# Substitutions in a nanobody modelled against a DUF3343 protein

The target was a DUF3343 domain-containing protein from Eubacteriales, and the sequence used may represent just one of its domains. The site comprised two helical stretches and a short loop following the first. The binder was a 124-residue nanobody (VHH).

Target sequence: MDYYLAIYSSVTLATRVQRQLGYEGENVGMLHTPRSISKGGCSYALRFKKNKLPIVKKVSEQLGIKIKGIYKEIGNDCYKAYEQV

Starting nanobody: QVKLEESGGGSVQTGGSLRLTCAASGRSSSSLAMGWFRQAPGKEREFVSGISAYGSRTGYADSVKGRFTISRDNAKNTVDLQMNSLKPEDTAIYYCAAIRDFRKLRNPEAYEYWGQGTQVTVSS

Co-folded model of the target and the binder:
């Protein structure tokens, strides 16, 4: 089960993308950007399965909202690491 | 504010094909999911097919699965319904309609905007 994070610069932007994905019928998670990949400040990530990456990108692009980075989630619930993709 | 205009209706024989187009205009029309409904005389308006705003999901009524294909082109603000293997029971007025939330695709009462309809007649 492969999960990905798409990083946004604010909760407002992440929420807008998440809401539009919901209208599209795509349910995705949201969390604070993990400290291991944070570049400072308060940023937020959407968390979703690999097969949703194309629609996450498309919705972000069509809303004019920049994705700051995309990371693959590695490990399990007890230990998680992230690999930039 | 959103206007919908259907085209492509007409008469064909059983087994024939038609392609309906719904042209959308107005602010934010490209961010709406789109559905096709049909109504034959004396019957309730029924769901035919629908597509999410960005095209990631589609839905079909059981009676048309495998025969009809919905697609959209957001650059042109159009939604097409390709209807193949047409039968006399497909005869109806076909309406395109727009809704914000694809999850309510099959509920005609949830739709905010409706076209005027285009007649499709399938003869035996």
């Amino acid at each position: 089960m492969d999960y990905y994070l798409a990083i946004y610069s604010s909760v407002t932007l992440a929420t807008r993308v998440q809401r539009q994905l919901g209208y599209e019928g795509e349910n995705v998670g949201m969390l604070h950007t993990p400290r291991s990949i944070s570049k400072g400040g308060c940023s937020y990530a959407l968390r979703f399965k690999k097969n949703k990456l194309p629609i996450v990108k498309k919705v972000s692009e069509q809303l004019g909202i920049k994705i700051k980075g995309i990371y693959k989630e590695i490990g399990n619930d007890c230990y998680k690491a992230y690999e930039q993709v | 504010q959103v206007k919908l205009e259907e085209s492509g209706g007409g008469s064909v024989q059983t087994g024939g094909s038609l392609r309906l187009t719904c042209a959308a205009s107005g602010r934010s029309s490209s961010s709406l999911a789109m559905g096709w409904f049909r109504q034959a005389p004396g019957k309730e308006r029924e769901f035919v097919s629908g597509i999410s705003a960005y095209g990631s999901r589609t839905g079909y009524a059981d009676s048309v699965k495998g025969r009809f294909t919905i697609s959209r082109d957001n650059a042109k603000n159009t939604v097409d319904l390709q209807m193949n293997s047409l039968k006399p029971e497909d005869t109806a007025i076909y309406y395109c309609a727009a809704i914000r939330d694809f999850r309510k695709l099959r509920n005609p009462e949830a739709y905010e905007y409706w076209g005027q309809g285009t007649q499709v007649t399938v003869s035996s």

All structures and effects described here came from computational prediction and may not reflect real binding. Numbering runs sequentially along each chain, not by an antibody scheme. Each mutant was compared with the parent sequence, meaning the best design up to that point. Substitutions were always in the binder.

## Y to F at position 54 and R to Y at position 103

With Y to F at position 54 and R to Y at position 103, the binder was predicted to bind far less tightly. In the parent, Y54 of CDR2 had packed against target Q20, E24, I55, K58, V59 and Q62. R103 of CDR3 had hydrogen-bonded to the target's G22 backbone and rested on G25. The mutant could not be placed reliably, so the effects of removing the hydroxyl and replacing the arginine remained unresolved.

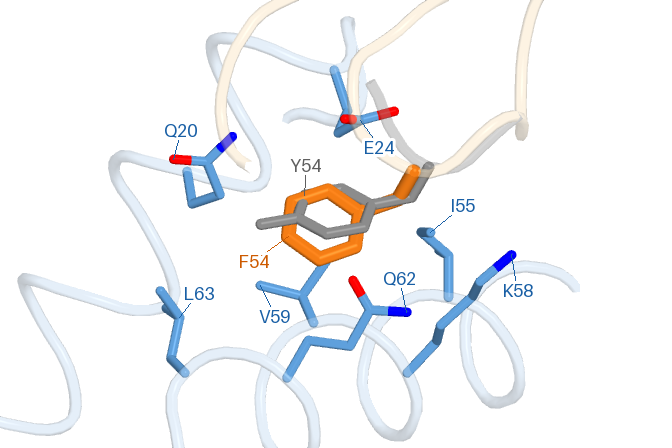
Y to F at position 54 near target Q20, E24, I55 and K58, with the old side chain gray, the new one orange and target residues blue. Each close-up shows one of several predicted models, with close polar atoms joined by dashes; only those that persist from model to model count as bonds in the text.

## A to E at position 53

Once A to E at position 53 was introduced, binding was expected to decrease. This CDR2 alanine had made a backbone hydrogen bond to target E24, and the mutant gave no dependable binding geometry. A second carboxylate so close to E24 may have been repelled.

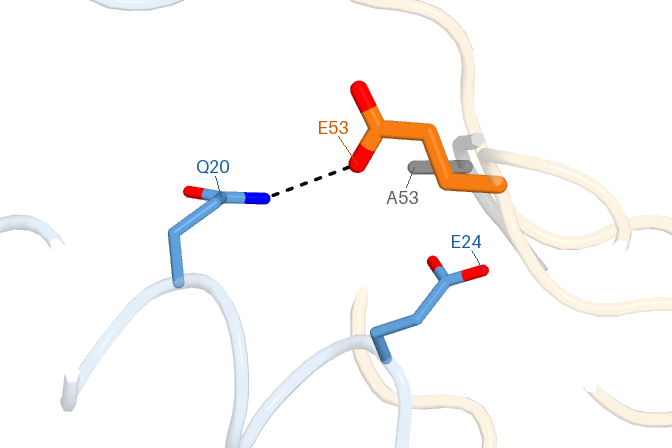
A to E at position 53 beside target Q20 and E24.

## Y to A at position 54 and R to K at position 100

All told, the mutant with Y to A at position 54 and R to K at position 100 was predicted to bind more strongly, and it became the parent sequence. A54 kept the tyrosine's backbone hydrogen bonds and packing with target E24 and K58 but gave up its other contacts. K100 in CDR3 lay against target Y23, as the arginine had.

Binder R57 gained a hydrogen bond to the E24 backbone, while S52 lost its packing on E24, and G55 and S56 lost their backbone bonds to it. A smaller residue may have let CDR2 settle differently, although neither substitution was tested alone.

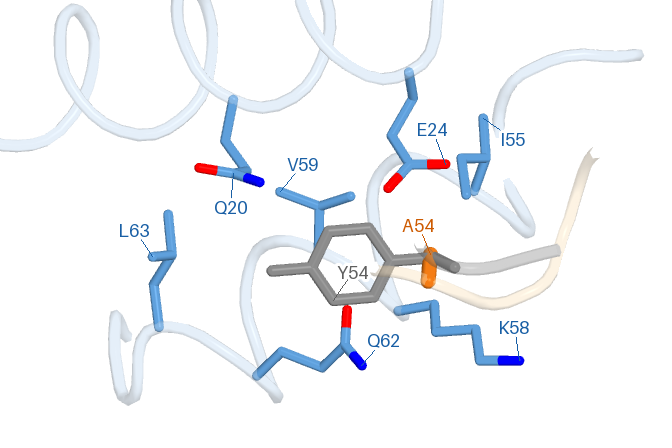
Y to A at position 54 among target Q20, E24, I55, K58, V59 and Q62.

## S to K at position 52 and S to G at position 56

Combining S to K at position 52 with S to G at position 56 was a large predicted loss for binding. Both CDR2 serines had hydrogen-bonded to target E24, and no reliable complex emerged without them. Lysine complements glutamate in charge, but was perhaps too long to stand in for a short hydroxyl, and glycine offered no side chain.

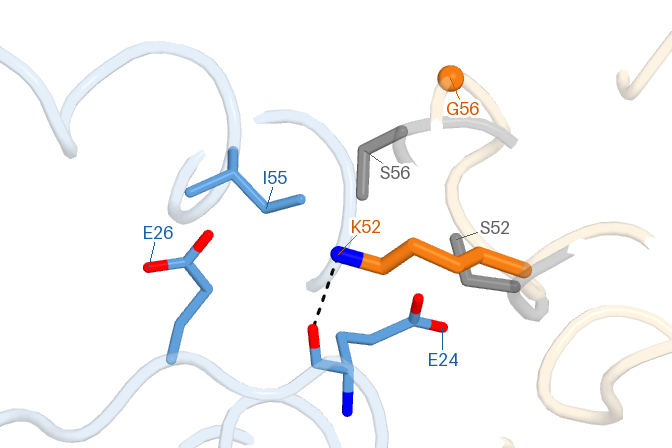
S to K at position 52 and S to G at position 56 near target E24, E26 and I55.

## S to F at position 52 and R to E at position 57

When the binder acquired S to F at position 52 and R to E at position 57, the complex was expected to be much less stable. S52 had bonded to target E24, while R57 had reached the E24 backbone and formed a salt bridge with E26. The mutant's position was uncertain. Losing the hydroxyl or reversing the charge beside this acidic patch could each have contributed.

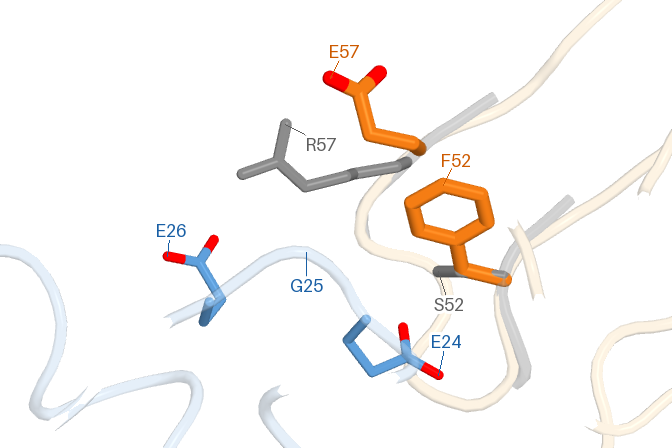
S to F at position 52 and R to E at position 57 beside target E24, G25 and E26.

## K to S at position 100 and R to G at position 103

With K to S at position 100 and R to G at position 103, modelled binding was far weaker. These long CDR3 side chains had covered target Y23 and the G22 and G25 backbone, respectively. No trustworthy arrangement was found for the mutant, whose short replacements probably could not reach those surfaces.

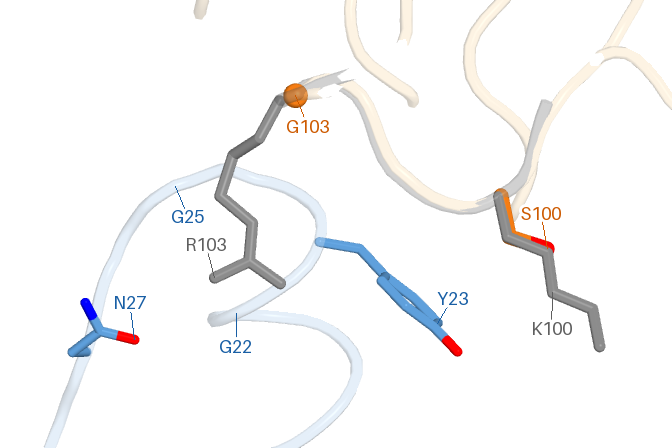
K to S at position 100 and R to G at position 103 near target G22, Y23, G25 and N27.

## R to Y at position 57

Once R to Y at position 57 was made, binding was expected to fall. The tyrosine hydrogen-bonded to target E26 and packed against E26 and I55. However, the arginine's salt bridge and its bond to the E24 backbone were gone, and binder S56 lost its bond to E24. A neutral ring apparently could not make up for a positive charge here.

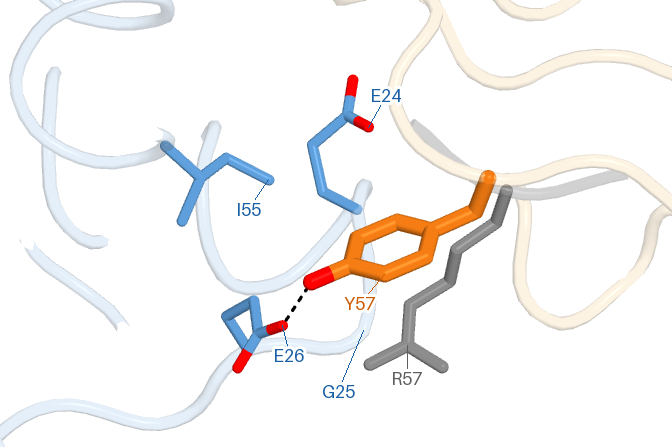
R to Y at position 57 beside target E24, G25, E26 and I55.

## S to L at position 31

Overall, the mutant with S to L at position 31 was computed to bind more strongly, and it became the parent sequence. The CDR1 serine had offered only a backbone hydrogen bond to target Q20. Leucine kept it and added packing against Q20, Q62 and L63. The likely benefit was nonpolar contact spanning both helical stretches at no cost to the existing bond.

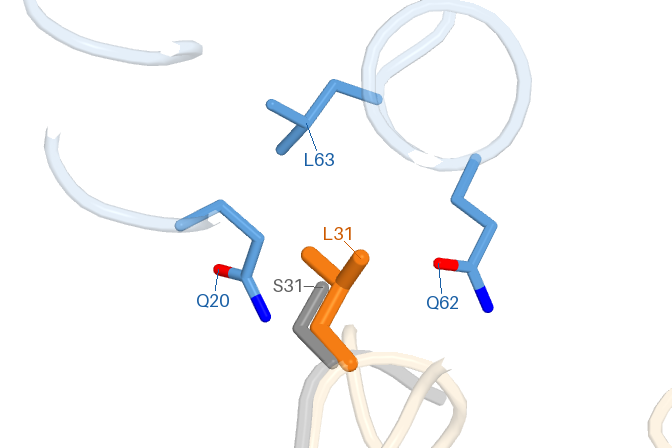
S to L at position 31 next to target Q20, Q62 and L63.

## L to A at position 105 and P to E at position 108

Pairing L to A at position 105 with P to E at position 108 was a predicted gain for binding, and both were carried forward. Neither CDR3 position touched the target consistently before or after, so the contacts did not explain the result. An indirect effect on loop shape was possible.

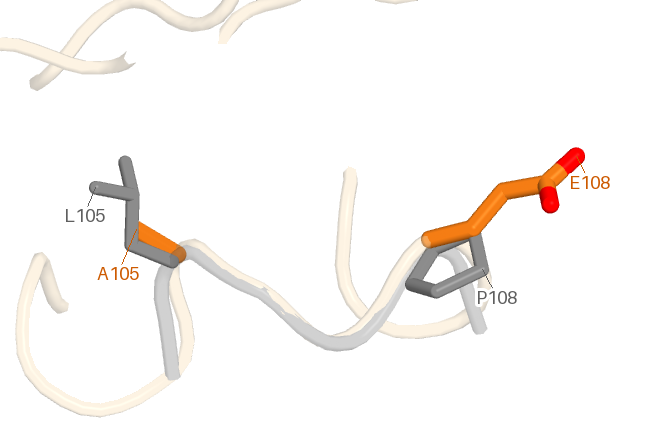
L to A at position 105 and P to E at position 108, with no target residue close enough to be drawn.

## S to R at position 56

After the binder acquired S to R at position 56, the complex was predicted to be less stable. The serine's hydrogen bond to target E24 gave way to arginine packing on I55. Binder A54 also lost its packing on K58, and R57 its bond to the G25 backbone. Adding positive charge near E24 thus seemed less useful than keeping a well-placed hydroxyl.

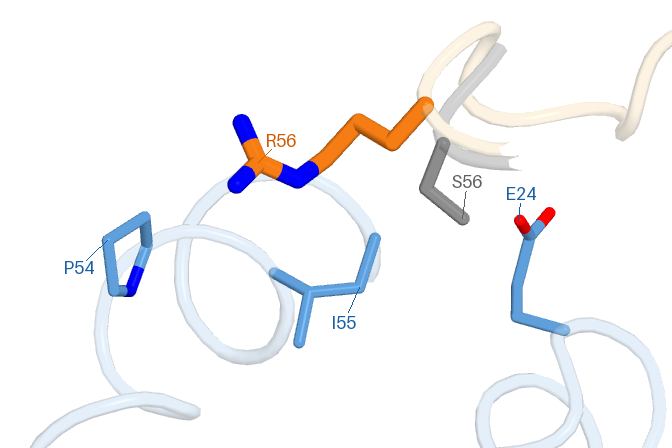
S to R at position 56 near target E24, P54 and I55.

## S to Q at position 52 and R to L at position 103

With S to Q at position 52 and R to L at position 103, the binder was expected to bind much less tightly. The parent had used these residues to hydrogen-bond to target E24 and the G22 backbone, and the mutant could not be positioned with certainty. Glutamine can donate hydrogen bonds but may have been too long, while leucine's side chain cannot form them.

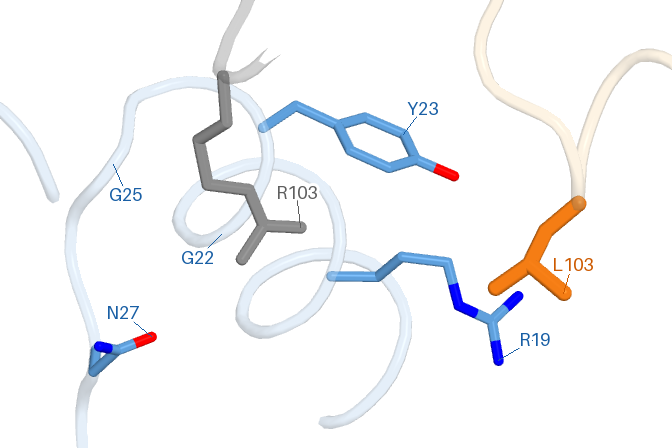
R to L at position 103, with the mutant laid onto the earlier design's pose near target R19, G22, Y23 and G25.

## L to H at position 31 and K to Q at position 100

Once L to H at position 31 and K to Q at position 100 were combined, predicted binding decreased. H31 kept the backbone bond to target Q20 and the contact with L63, and bonded to the Q62 backbone, but lost leucine's packing on Q20 and Q62. Q100 still lay against target Y23 and added a hydrogen bond to it. The new polar contacts apparently did not offset the lost packing, the lost charge, or both.

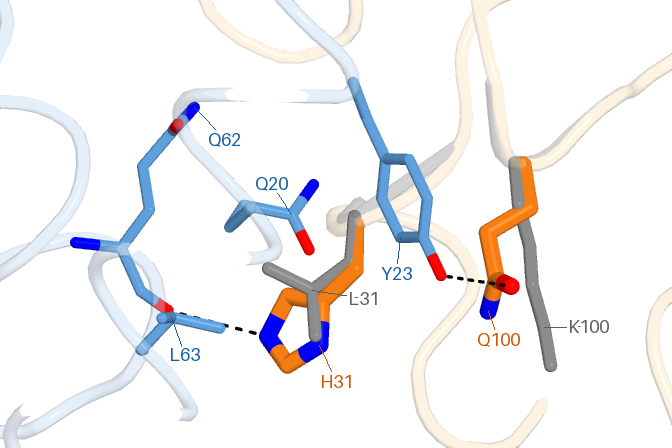
L to H at position 31 and K to Q at position 100 near target Q20, Y23, Q62 and L63.

## L to G at position 31 and A to F at position 54

Taken together, L to G at position 31 and A to F at position 54 gave a mutant modelled to bind far more weakly. G31 only grazed target Q20, giving up leucine's contacts. F54 recovered the broad packing of the original tyrosine, including target I55, V59 and Q62.

Binder S52 and S56 gained packing too, but A53 lost a backbone bond to Q62. R57 lost its bond to the E24 backbone and sat near the like-charged target K52. Either the missing leucine or a ring that shifted CDR2 could have been responsible.

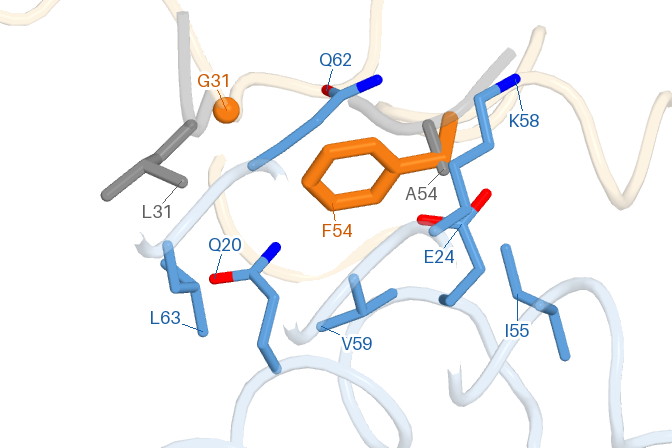
L to G at position 31 and A to F at position 54 among target Q20, E24, I55, K58, Q62 and L63.

## S to A at position 52

S to A at position 52 was a predicted loss for binding. Without the hydroxyl, the residue scarcely reached target E24, and binder S56 lost its bond to E24 as well. New packing of binder A54 on I55 did not compensate. This single substitution suggested that the S52 hydroxyl both bound the glutamate and helped align its neighbour.

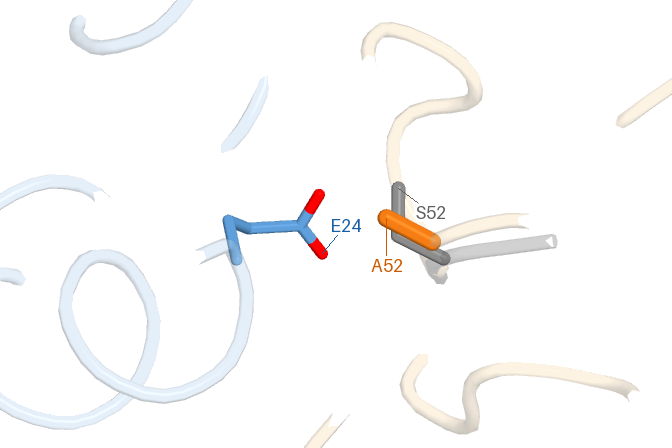
S to A at position 52 beside target E24.

## S to P at position 52 and D to Y at position 101

When the binder took on S to P at position 52 and D to Y at position 101, the computed complex was far less stable. P52 had little contact with target E24, while Y101 in CDR3 packed on Y23 as the aspartate had. As with alanine at 52, binder S56 lost its E24 bond and A54 gained contact with I55. Binder G55 gained a backbone bond to E24, but R103 lost its hold on G22. The disturbance thus reached both loops, and could not be assigned to one substitution.

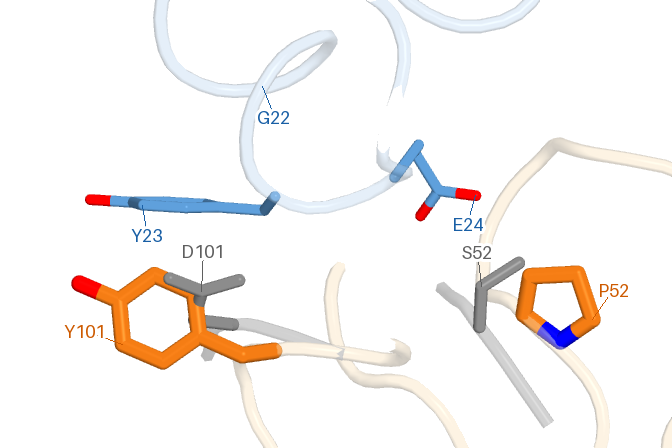
S to P at position 52 and D to Y at position 101 near target G22, Y23 and E24.

## S to H at position 30 and A to G at position 54

With S to H at position 30 and A to G at position 54, the binder was predicted to bind less tightly. In CDR1, H30 packed on target Q62 and bonded to its backbone, where serine had made only a glancing contact. G54 kept the backbone bond to E24 but lost the one to K58, along with alanine's packing on both. Removing the methyl group may have cost more than the histidine added.

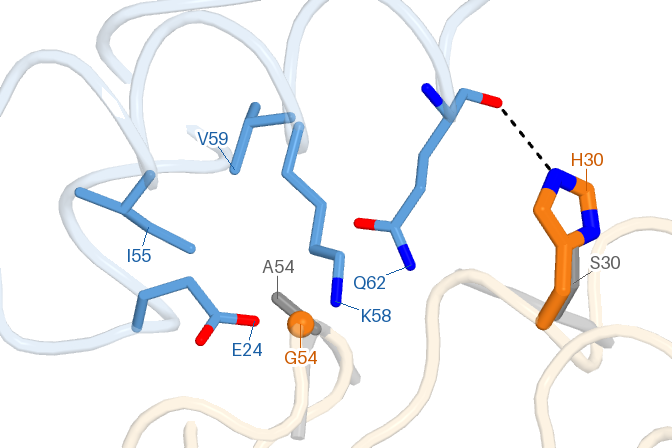
S to H at position 30 and A to G at position 54 near target E24, K58 and Q62.

## The resulting design

The best design carried S to L at position 31, Y to A at position 54, R to K at position 100, L to A at position 105 and P to E at position 108. It was predicted to bind far better than the starting nanobody, with a confidently modelled interface.

Final nanobody: QVKLEESGGGSVQTGGSLRLTCAASGRSSSLLAMGWFRQAPGKEREFVSGISAAGSRTGYADSVKGRFTISRDNAKNTVDLQMNSLKPEDTAIYYCAAIKDFRKARNEEAYEYWGQGTQVTVSS

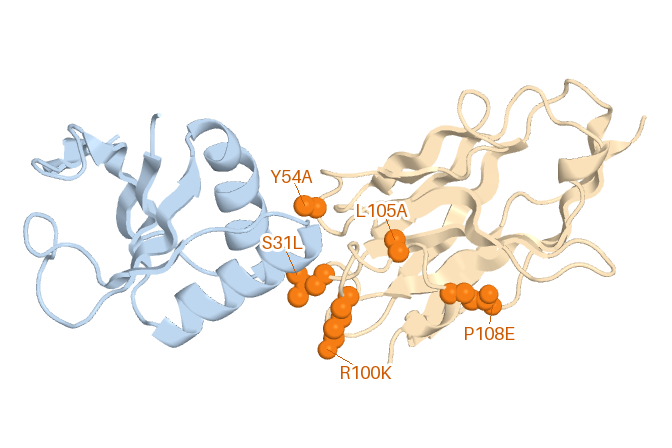
The whole final complex, with the target pale blue, the binder pale orange and side chains that differ from the start shown as orange spheres.

## What the target wanted from a binder

The predictions favored a CDR2 built around target E24, with short hydroxyl side chains at binder positions 52 and 56 and backbone bonds from A53 and A54. Arginine at 57 supplied a positive partner for target E26. Alanine was preferred at 54 over rings or glycine, though only in paired substitutions. In CDR1, they favored nonpolar leucine at 31 against target Q20, Q62 and L63.

In CDR3, K100, D101 and the F102 backbone held target Y23, while R103 engaged G22 and G25. The long, basic residues at 100 and 103 appeared worth keeping, although neither was changed alone. A105 and E108 were favored as a pair for unclear reasons.

The predictions argued against acidic residues facing target E24 and E26, against replacing either CDR2 serine at 52 or 56, and against trading the existing hydrogen bonds and salt bridge for extra packing.